# Designing a minibinder for hydantoin racemase

The target is hydantoin racemase from Synergistales.

Target sequence: MTKQRIGLIRVLTTADEKLLNLHGELVMQYFPCFDVVSRCIPDQPEGIHDAETERIAVPKVLALAQEMEREGMDAVIVSCAGDPAVEEASRSLRIPVIGAGRAAASAALVTGLPVGVLGITKVVPEAMSRILGKNLAADAVPEGVESTLDLMKPEGIQALVAAGRFLAGRGARMLVLACTGMSTIGAAGILREKTGIPVIDPVRAQAAAAWTVLG

Starting minibinder sequence: MTESEREHAEIAEEFREYLAALPEADDEDAEDLFDDQKYLLFEMRKLPDGDPDEVEELTRRFEEGKAAVAAR

Predicted structure:
């Protein structure tokens, strides 16, 4: 039986092959039945960090998703918790399109628990907020963290954990990470250990969603 | 600046003063308590001015943290 082919879209421009493939390698580690092809959008080295950069990214993500469908991918993953172009691509493509934000929020919603969303930006991704609805108990960001590079420092880890404990104190019985960059530093494991509550990793969630949908 | 906004700013300054007077943490549990206290100040500063219910809640939690530190 041949492996199912997943087109994975990174929402930044990079020539660094290791960085390009970080999320795809995790997906294949979780589900060895997948063959993940990772590509990035053009002309956006800083990625998405506000409404303007998201607006600019949307047509690029949609075009890349359409190209991946034409190449014979079995599904497309947009590996960004903001889900840029996911709704547009879902309507345009015949193959499944999976967004990290929608996958993570949906996985959390299944439990019915109050959810704390832990991101890097002040704004909870719109699709995550809509899916969680009344189960969204609170949201937080780690102090002084503007990128995943900041999370690699002890101060960043301390701020991440304090944000998680703050969310638990606001009634969250489950955390959802709203930044796929947190997946590459193992943030979910750290937070589970320090808070004692379940934590949804968005890269793992999108991989599980693809496995569910295709299997 | 409204009366509520003035009270909010005064409470945030009280949090800051308390945190500035804390000794260095002598173990991981103390470090966690101090980190939680510092994060409460960060959240207090993020609140929109004039949100007294949230100011009251953060103050309650800050006072719980102070009690936990004192009980060590």
């Amino acid at each position: 039986m041949t492996k199912q082919r997943i087109g994975l879209i990174r929402v930044l421009t990079t020539a660094d092959e290791k960085l390009l493939n970080l999320h795809g390698e995790l997906v294949m580690q979780y589900f060895p039945c997948f063959d993940v092809v990772s590509r990035c959008i053009p002309d956006q080295p800083e990625g998405i960090h506000d409404a303007e950069t998201e607006r600019i990214a949307v047509p690029k993500v949609l075009a890349l998703a359409q190209e991946m469908e034409r190449e014979g991918m079995d599904a497309v993953i947009v590996s960004c918790a903001g889900d840029p172009a996911v709704e547009e691509a879902s309507r345009s493509l015949r193959i499944p399109v999976i967004g990290a934000g929608r996958a993570a929020a949906s996985a959390a919603l299944v439990t019915g628990l109050p959810v704390g969303v832990l991101g890097i930006t002040k704004v909870v991704p719109e699709a995550m907020s809509r899916i969680l609805g009344k189960n969204l108990a609170a949201d937080a960001v780690p102090e002084g963290v503007e990128s995943t590079l900041d999370l690699m420092k002890p101060e960043g880890i301390q701020a991440l954990v304090a944000a998680g404990r703050f969310l638990a104190g606001r009634g969250a019985r489950m955390l959802v990470l709203a930044c796929t960059g947190m997946s590459t530093i193992g943030a979910a494991g750290i937070l589970r250990e320090k808070t004692g509550i379940p934590v949804i990793d968005p890269v793992r969630a999108q991989a599980a969603a693809a496995w569910t949908v295709l299997g | 600046m409204t009366e509520s906004e003035r009270e909010h700013a005064e409470i945030a300054e009280e949090f800051r003063e308390y945190l500035a007077a804390l000794p260095e943490a002598d173990d991981e549990d103390a470090e966690d308590l101090f980190d939680d206290q510092k994060y409460l100040l960060f959240e207090m500063r993020k609140l929109p001015d004039g949100d007294p219910d949230e100011v009251e809640e953060l103050t309650r939690r800050f006072e719980e943290g102070k009690a936990a530190v004192a009980a060590r």

All structures and binding outcomes here are computational predictions, and none has been measured.

## Round 1

The starting binder, our first reference, receives p.Tyr39Phe and p.Arg61Ser, and predicted binding is greatly reduced. In the reference, Tyr39 on helix 2 hydrogen-bonds to the backbone of target Val141 and rests against target Ala162, Ala163 and Phe166. Binder Arg61, on helix 3, hydrogen-bonds to the target's Phe166 backbone. Phenylalanine lacks the hydroxyl and serine is short, so both bonds may be lost, although the variant cannot be placed reliably.

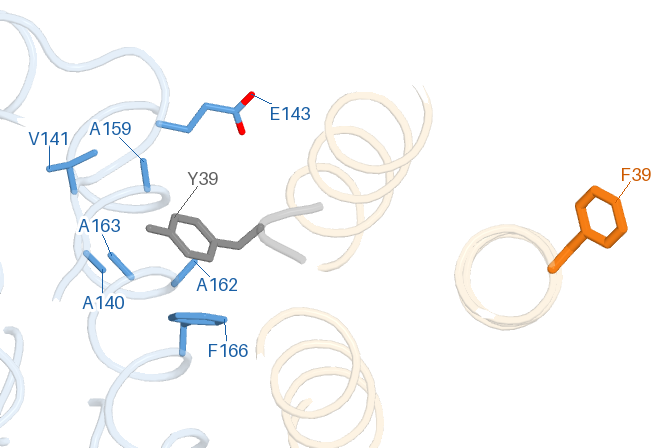
Mutation p.Tyr39Phe, overlaid on the reference pose near target Val141, Ala162 and Phe166, with the old side chain gray, the new one orange and target residues blue. Here and below, any dashes link polar atoms that lie close in one sampled model; the discussion ignores those that don't recur across predictions.

## Round 2

Together, p.Phe42Arg and p.Glu43Gln are predicted to impair binding severely. On binder helix 2, Phe42 originally lies against target Val141 and Glu143, and binder Glu43 against target Phe166. No dependable complex emerges. Putting a charge beside the nonpolar valine is a plausible cost, but either mutation could be responsible.

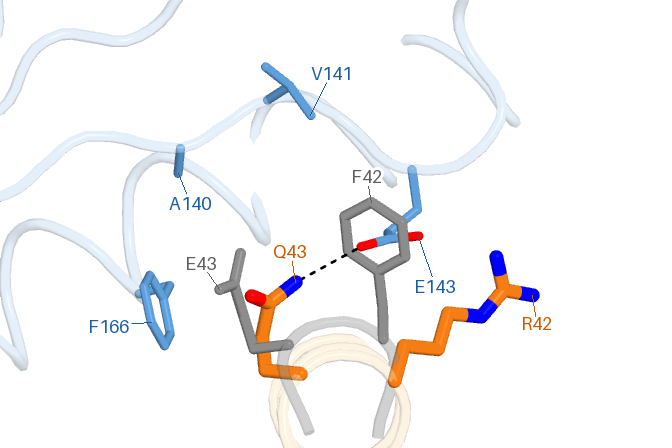
Mutations p.Phe42Arg and p.Glu43Gln, with target Ala140, Val141, Glu143 and Phe166.

## Round 3

With p.Asp36Gln and p.Glu43Asn, predicted binding is sharply reduced. Binder Asp36, on helix 2, forms a salt bridge with target Arg165 that neutral glutamine cannot reproduce. The shorter asparagine may also fall short of target Phe166. Both explanations are inferences, since the variant's position is uncertain.

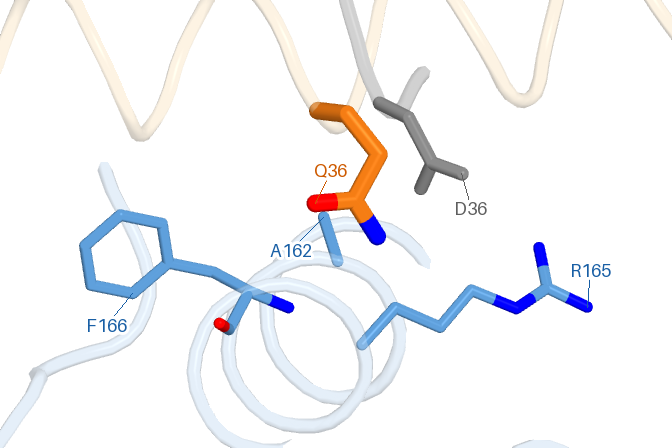
Mutation p.Asp36Gln, with target Ala162, Arg165 and Phe166.

## Round 4

The pair p.Phe42His and p.Glu54Trp greatly reduces predicted binding. Histidine offers target Val141 a smaller, more polar ring, while tryptophan removes the helix 3 charge that pairs with target Arg170. There is no trustworthy placement to show which matters more.

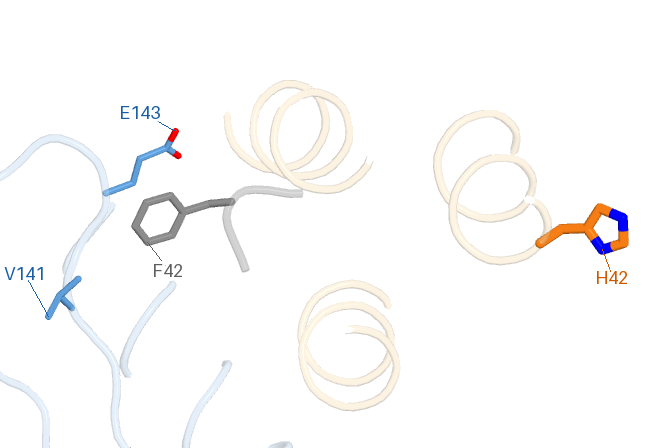
Mutation p.Phe42His, overlaid on the reference pose beside target Val141 and Glu143.

## Round 5

Combining p.Glu31Gln with p.Phe42Leu is predicted to impair binding heavily. Binder Glu31, on helix 2, hydrogen-bonds to target Gln158, as glutamine could in principle also do. The new contacts are unresolved, but leucine may be a poor substitute for a flat ring against target Val141 and Glu143.

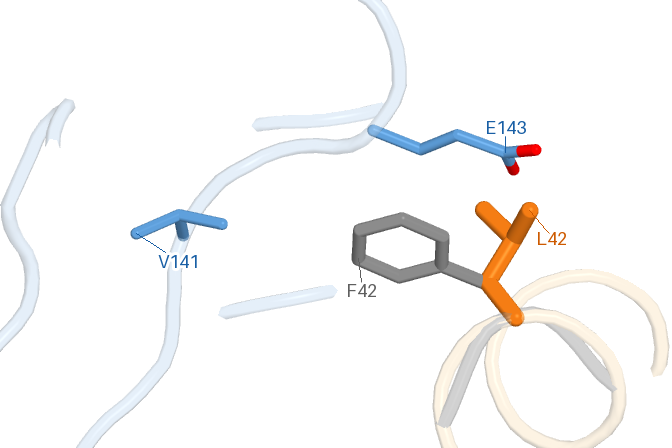
Mutation p.Phe42Leu, overlaid on the reference pose beside target Val141 and Glu143.

## Round 6

Here p.Phe42Arg accompanies p.Glu54Thr, and predicted binding is again greatly reduced. Threonine cannot keep the salt bridge to target Arg170, and the binder finds no convincing position. Arginine at binder position 42 is shared with round 2, which suggests it is a liability without isolating its effect.

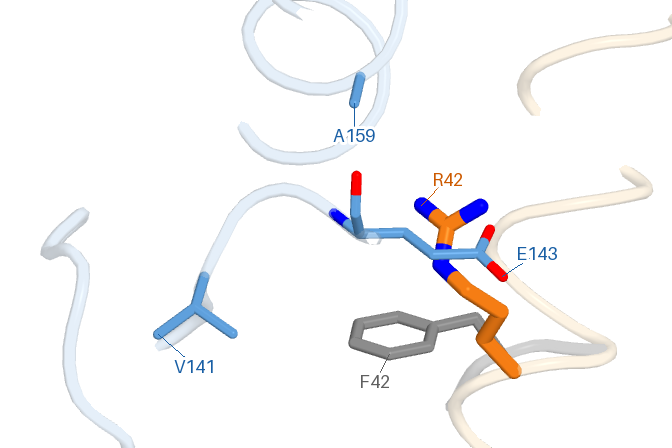
Mutation p.Phe42Arg, overlaid on the reference pose near target Val141, Glu143 and Ala159.

## Round 7

Mutations p.Thr2Ser and p.Phe62Leu are predicted to improve binding, and this variant becomes the reference. Neither binder position, 2 in a loop or 62 on helix 3, touches the target consistently before or after.

Elsewhere, binder Lys38 gains a salt bridge to target Glu143, while binder Glu28, Glu31 and Glu54 lose their links to target Lys194, Gln158 and Arg170, respectively. Those links therefore appear dispensable. The smaller leucine may let the helices settle differently, but direct contacts at the mutated sites do not explain the gain.

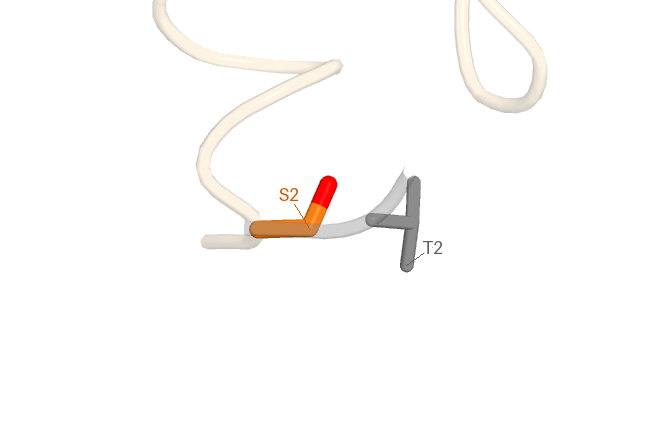
Mutation p.Thr2Ser, with the old binder overlaid on the new pose and no target residue near enough to draw.

## Round 8

Adding p.Glu14Trp and p.Tyr18Leu to the new reference reduces predicted binding drastically. Both original residues sit on binder helix 1 without lasting target contacts, and the variant cannot be positioned with confidence, so contacts offer no explanation. A disturbance of the binder's own packing is one possibility.

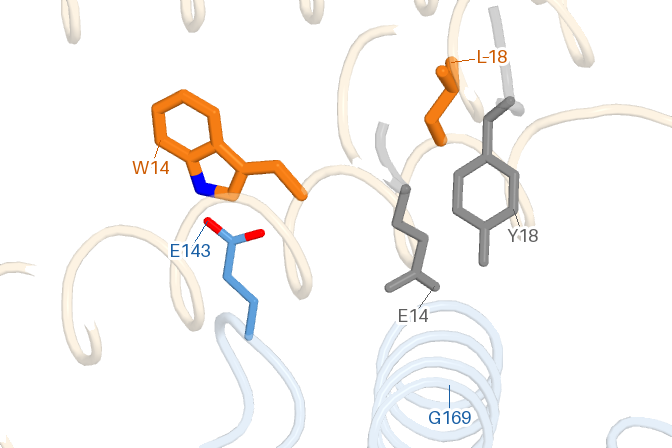
Mutations p.Glu14Trp and p.Tyr18Leu, overlaid on the reference pose with target Glu143 and Gly169.

## Round 9

After p.Glu10Asp and p.Glu43Asp, predicted binding is greatly reduced. Both keep the charge and shorten the side chain. In the reference, binder Glu10 on helix 1 has no regular target partner, whereas binder Glu43 leans on target Phe166. Reach at position 43 may therefore matter, though no reliable complex confirms this.

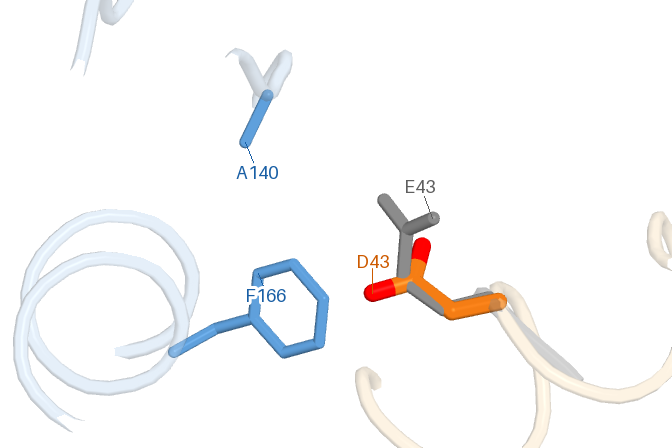
Mutation p.Glu43Asp, overlaid on the reference pose near target Ala140 and Phe166.

## Round 10

This round pairs p.Glu14Trp with p.Thr59Glu, and predicted binding is greatly improved. Both are carried into the reference. Where binder Glu14 has no lasting contact, Trp14 lies against target Phe166, Gly169 and Arg170, and binder Glu7 gains a salt bridge to that arginine. Binder position 59, on helix 3, stays out of steady contact.

Tryptophan is the likelier contributor, since its broad ring can cover an aromatic side chain, the exposed backbone at glycine and arginine's aliphatic stem. It is not tested alone, however. Its presence in round 8 casts suspicion on p.Tyr18Leu there.

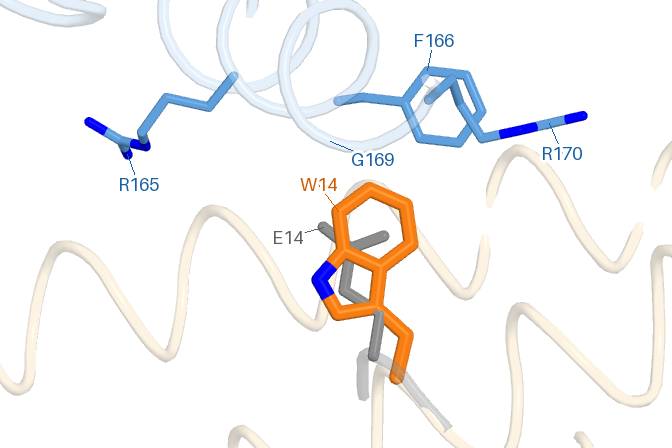
Mutation p.Glu14Trp, with target Arg165, Phe166, Gly169 and Arg170.

## Round 11

Introducing p.Asp36Leu and p.Glu43Gln is predicted to impair binding severely. Binder Leu36 still touches target Arg165, but the salt bridge is gone, and binder Gln43 stays against target Phe166. Nearby, binder Phe42 loses target Val141 while binder Tyr39 picks up target Glu143. Packing alone seems unable to replace the charge pair, although the other changes may contribute.

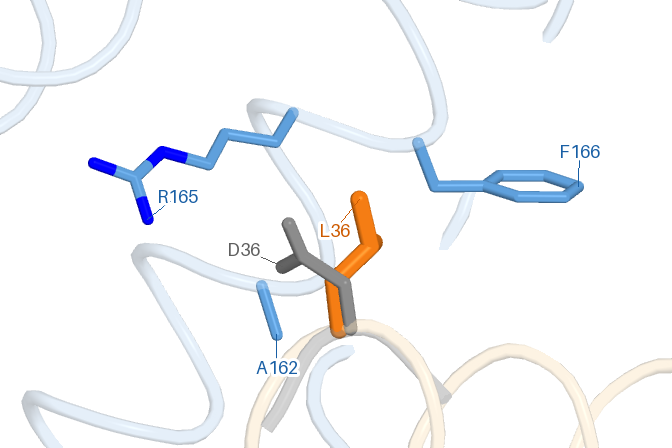
Mutation p.Asp36Leu, with target Ala162, Arg165 and Phe166.

## Round 12

Mutations p.Tyr18His and p.Ala21Arg leave predicted binding essentially unchanged, so the reference stands. Neither helix 1 position engages the target steadily in either design. Binder position 18 apparently does not require tyrosine, so any penalty from leucine in round 8 may be particular to that side chain or background.

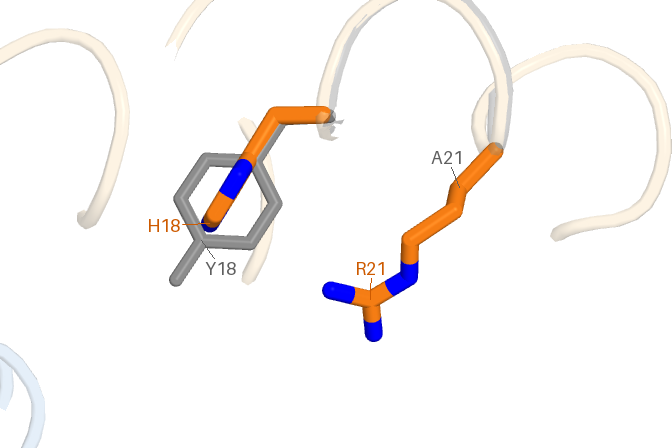
Mutations p.Tyr18His and p.Ala21Arg, with no target residue near enough to draw.

## Round 13

With p.Tyr39Ile and p.Phe42Tyr, predicted binding is sharply reduced. Isoleucine has neither the ring that covers target Ala162, Ala163 and Phe166 nor a hydroxyl for the target's Val141 backbone. The added hydroxyl at binder position 42 evidently does not compensate and might crowd the site, though the bound arrangement is unresolved.

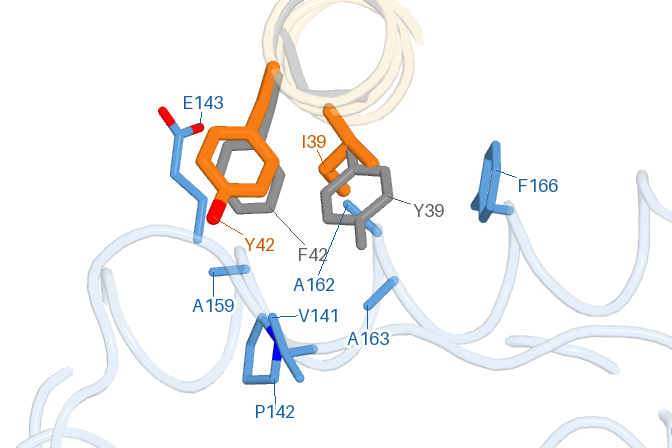
Mutations p.Tyr39Ile and p.Phe42Tyr, overlaid on the reference pose near target Val141, Glu143, Ala162, Ala163 and Phe166.

## Round 14

The binder receives p.Glu56Ala and p.Ala67Arg, and predicted binding is about the same. These helix 3 positions have no persistent target contact before or after, which probably explains why changing their charge matters little. Neither mutation is kept.

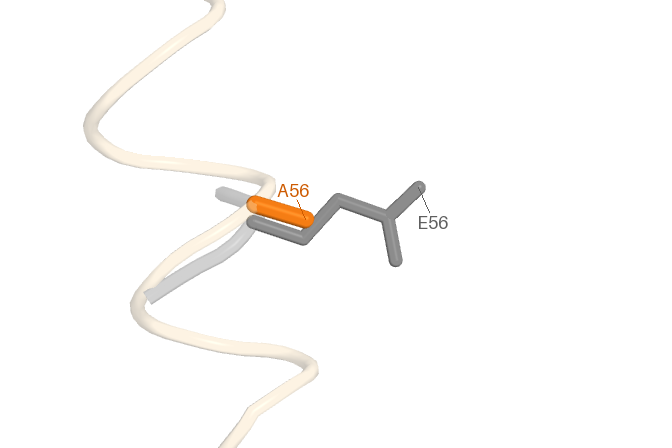
Mutation p.Glu56Ala, with no target residue near enough to draw.

## Round 15

Together, p.Trp14Leu and p.Glu43Arg are predicted to impair binding greatly. Binder Leu14 loses the tryptophan's contacts with target Phe166, Gly169 and Arg170. Binder Arg43 keeps touching target Phe166 and adds a hydrogen bond to the target's Asp139 backbone, while binder Glu10 gains a salt bridge to target Arg170. These polar gains seem not to repay the lost ring, although reversing the charge at position 43 may carry its own cost.

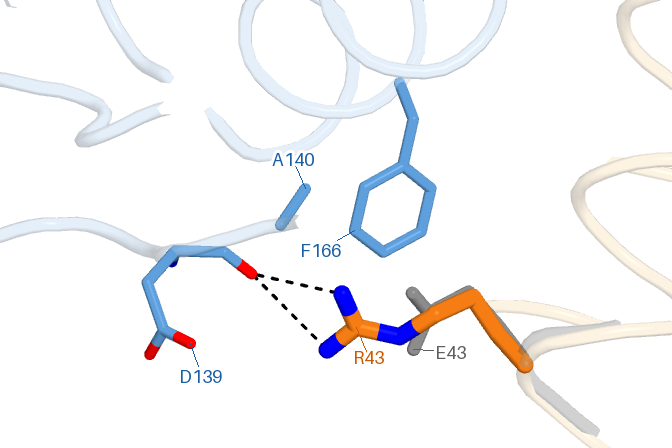
Mutation p.Glu43Arg, with target Asp139, Ala140 and Phe166.

## Final design

The best design is the round 10 reference, carrying p.Thr2Ser, p.Glu14Trp, p.Thr59Glu and p.Phe62Leu. Its predicted binding is greatly improved over the start, and its interface is modelled with confidence.

Final sequence: MSESEREHAEIAEWFREYLAALPEADDEDAEDLFDDQKYLLFEMRKLPDGDPDEVEELERRLEEGKAAVAAR

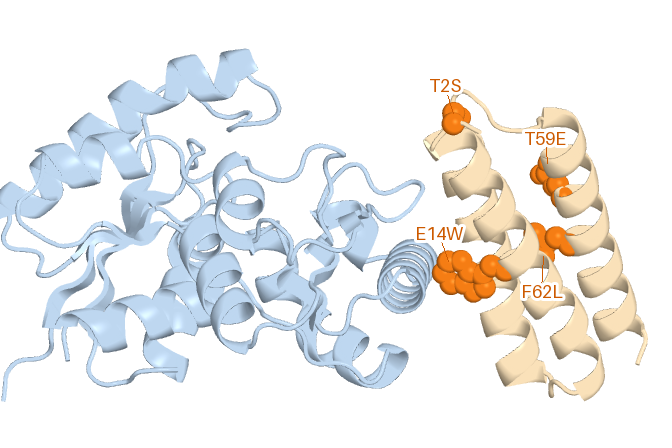
The final complex, with the target pale blue, the binder pale orange and side chains that differ from the start as orange spheres.

## What this target wants

The predictions favor a binder that surrounds target Phe166. Binder Tyr39, Leu40 and Glu43 meet it from helix 2, and a large aromatic residue, Trp14, joins from helix 1. Tyrosine suits position 39 because it also hydrogen-bonds to the target's Val141 backbone, while phenylalanine at position 42 covers target Val141 and Glu143.

Around this patch, the models favor complementary charges: acids at binder positions 32 and 36 for target Arg165, an acid at 7 for target Arg170, and lysine at 38 for target Glu143.

They argue against shrinking binder Trp14, neutralizing Asp36, or replacing Tyr39, Phe42 or Glu43, even with similar residues. Because mutations always come in pairs, each individual preference remains an inference. Positions outside the interface can be tolerant, but still deserve care, and leucine at binder position 18 is suspect.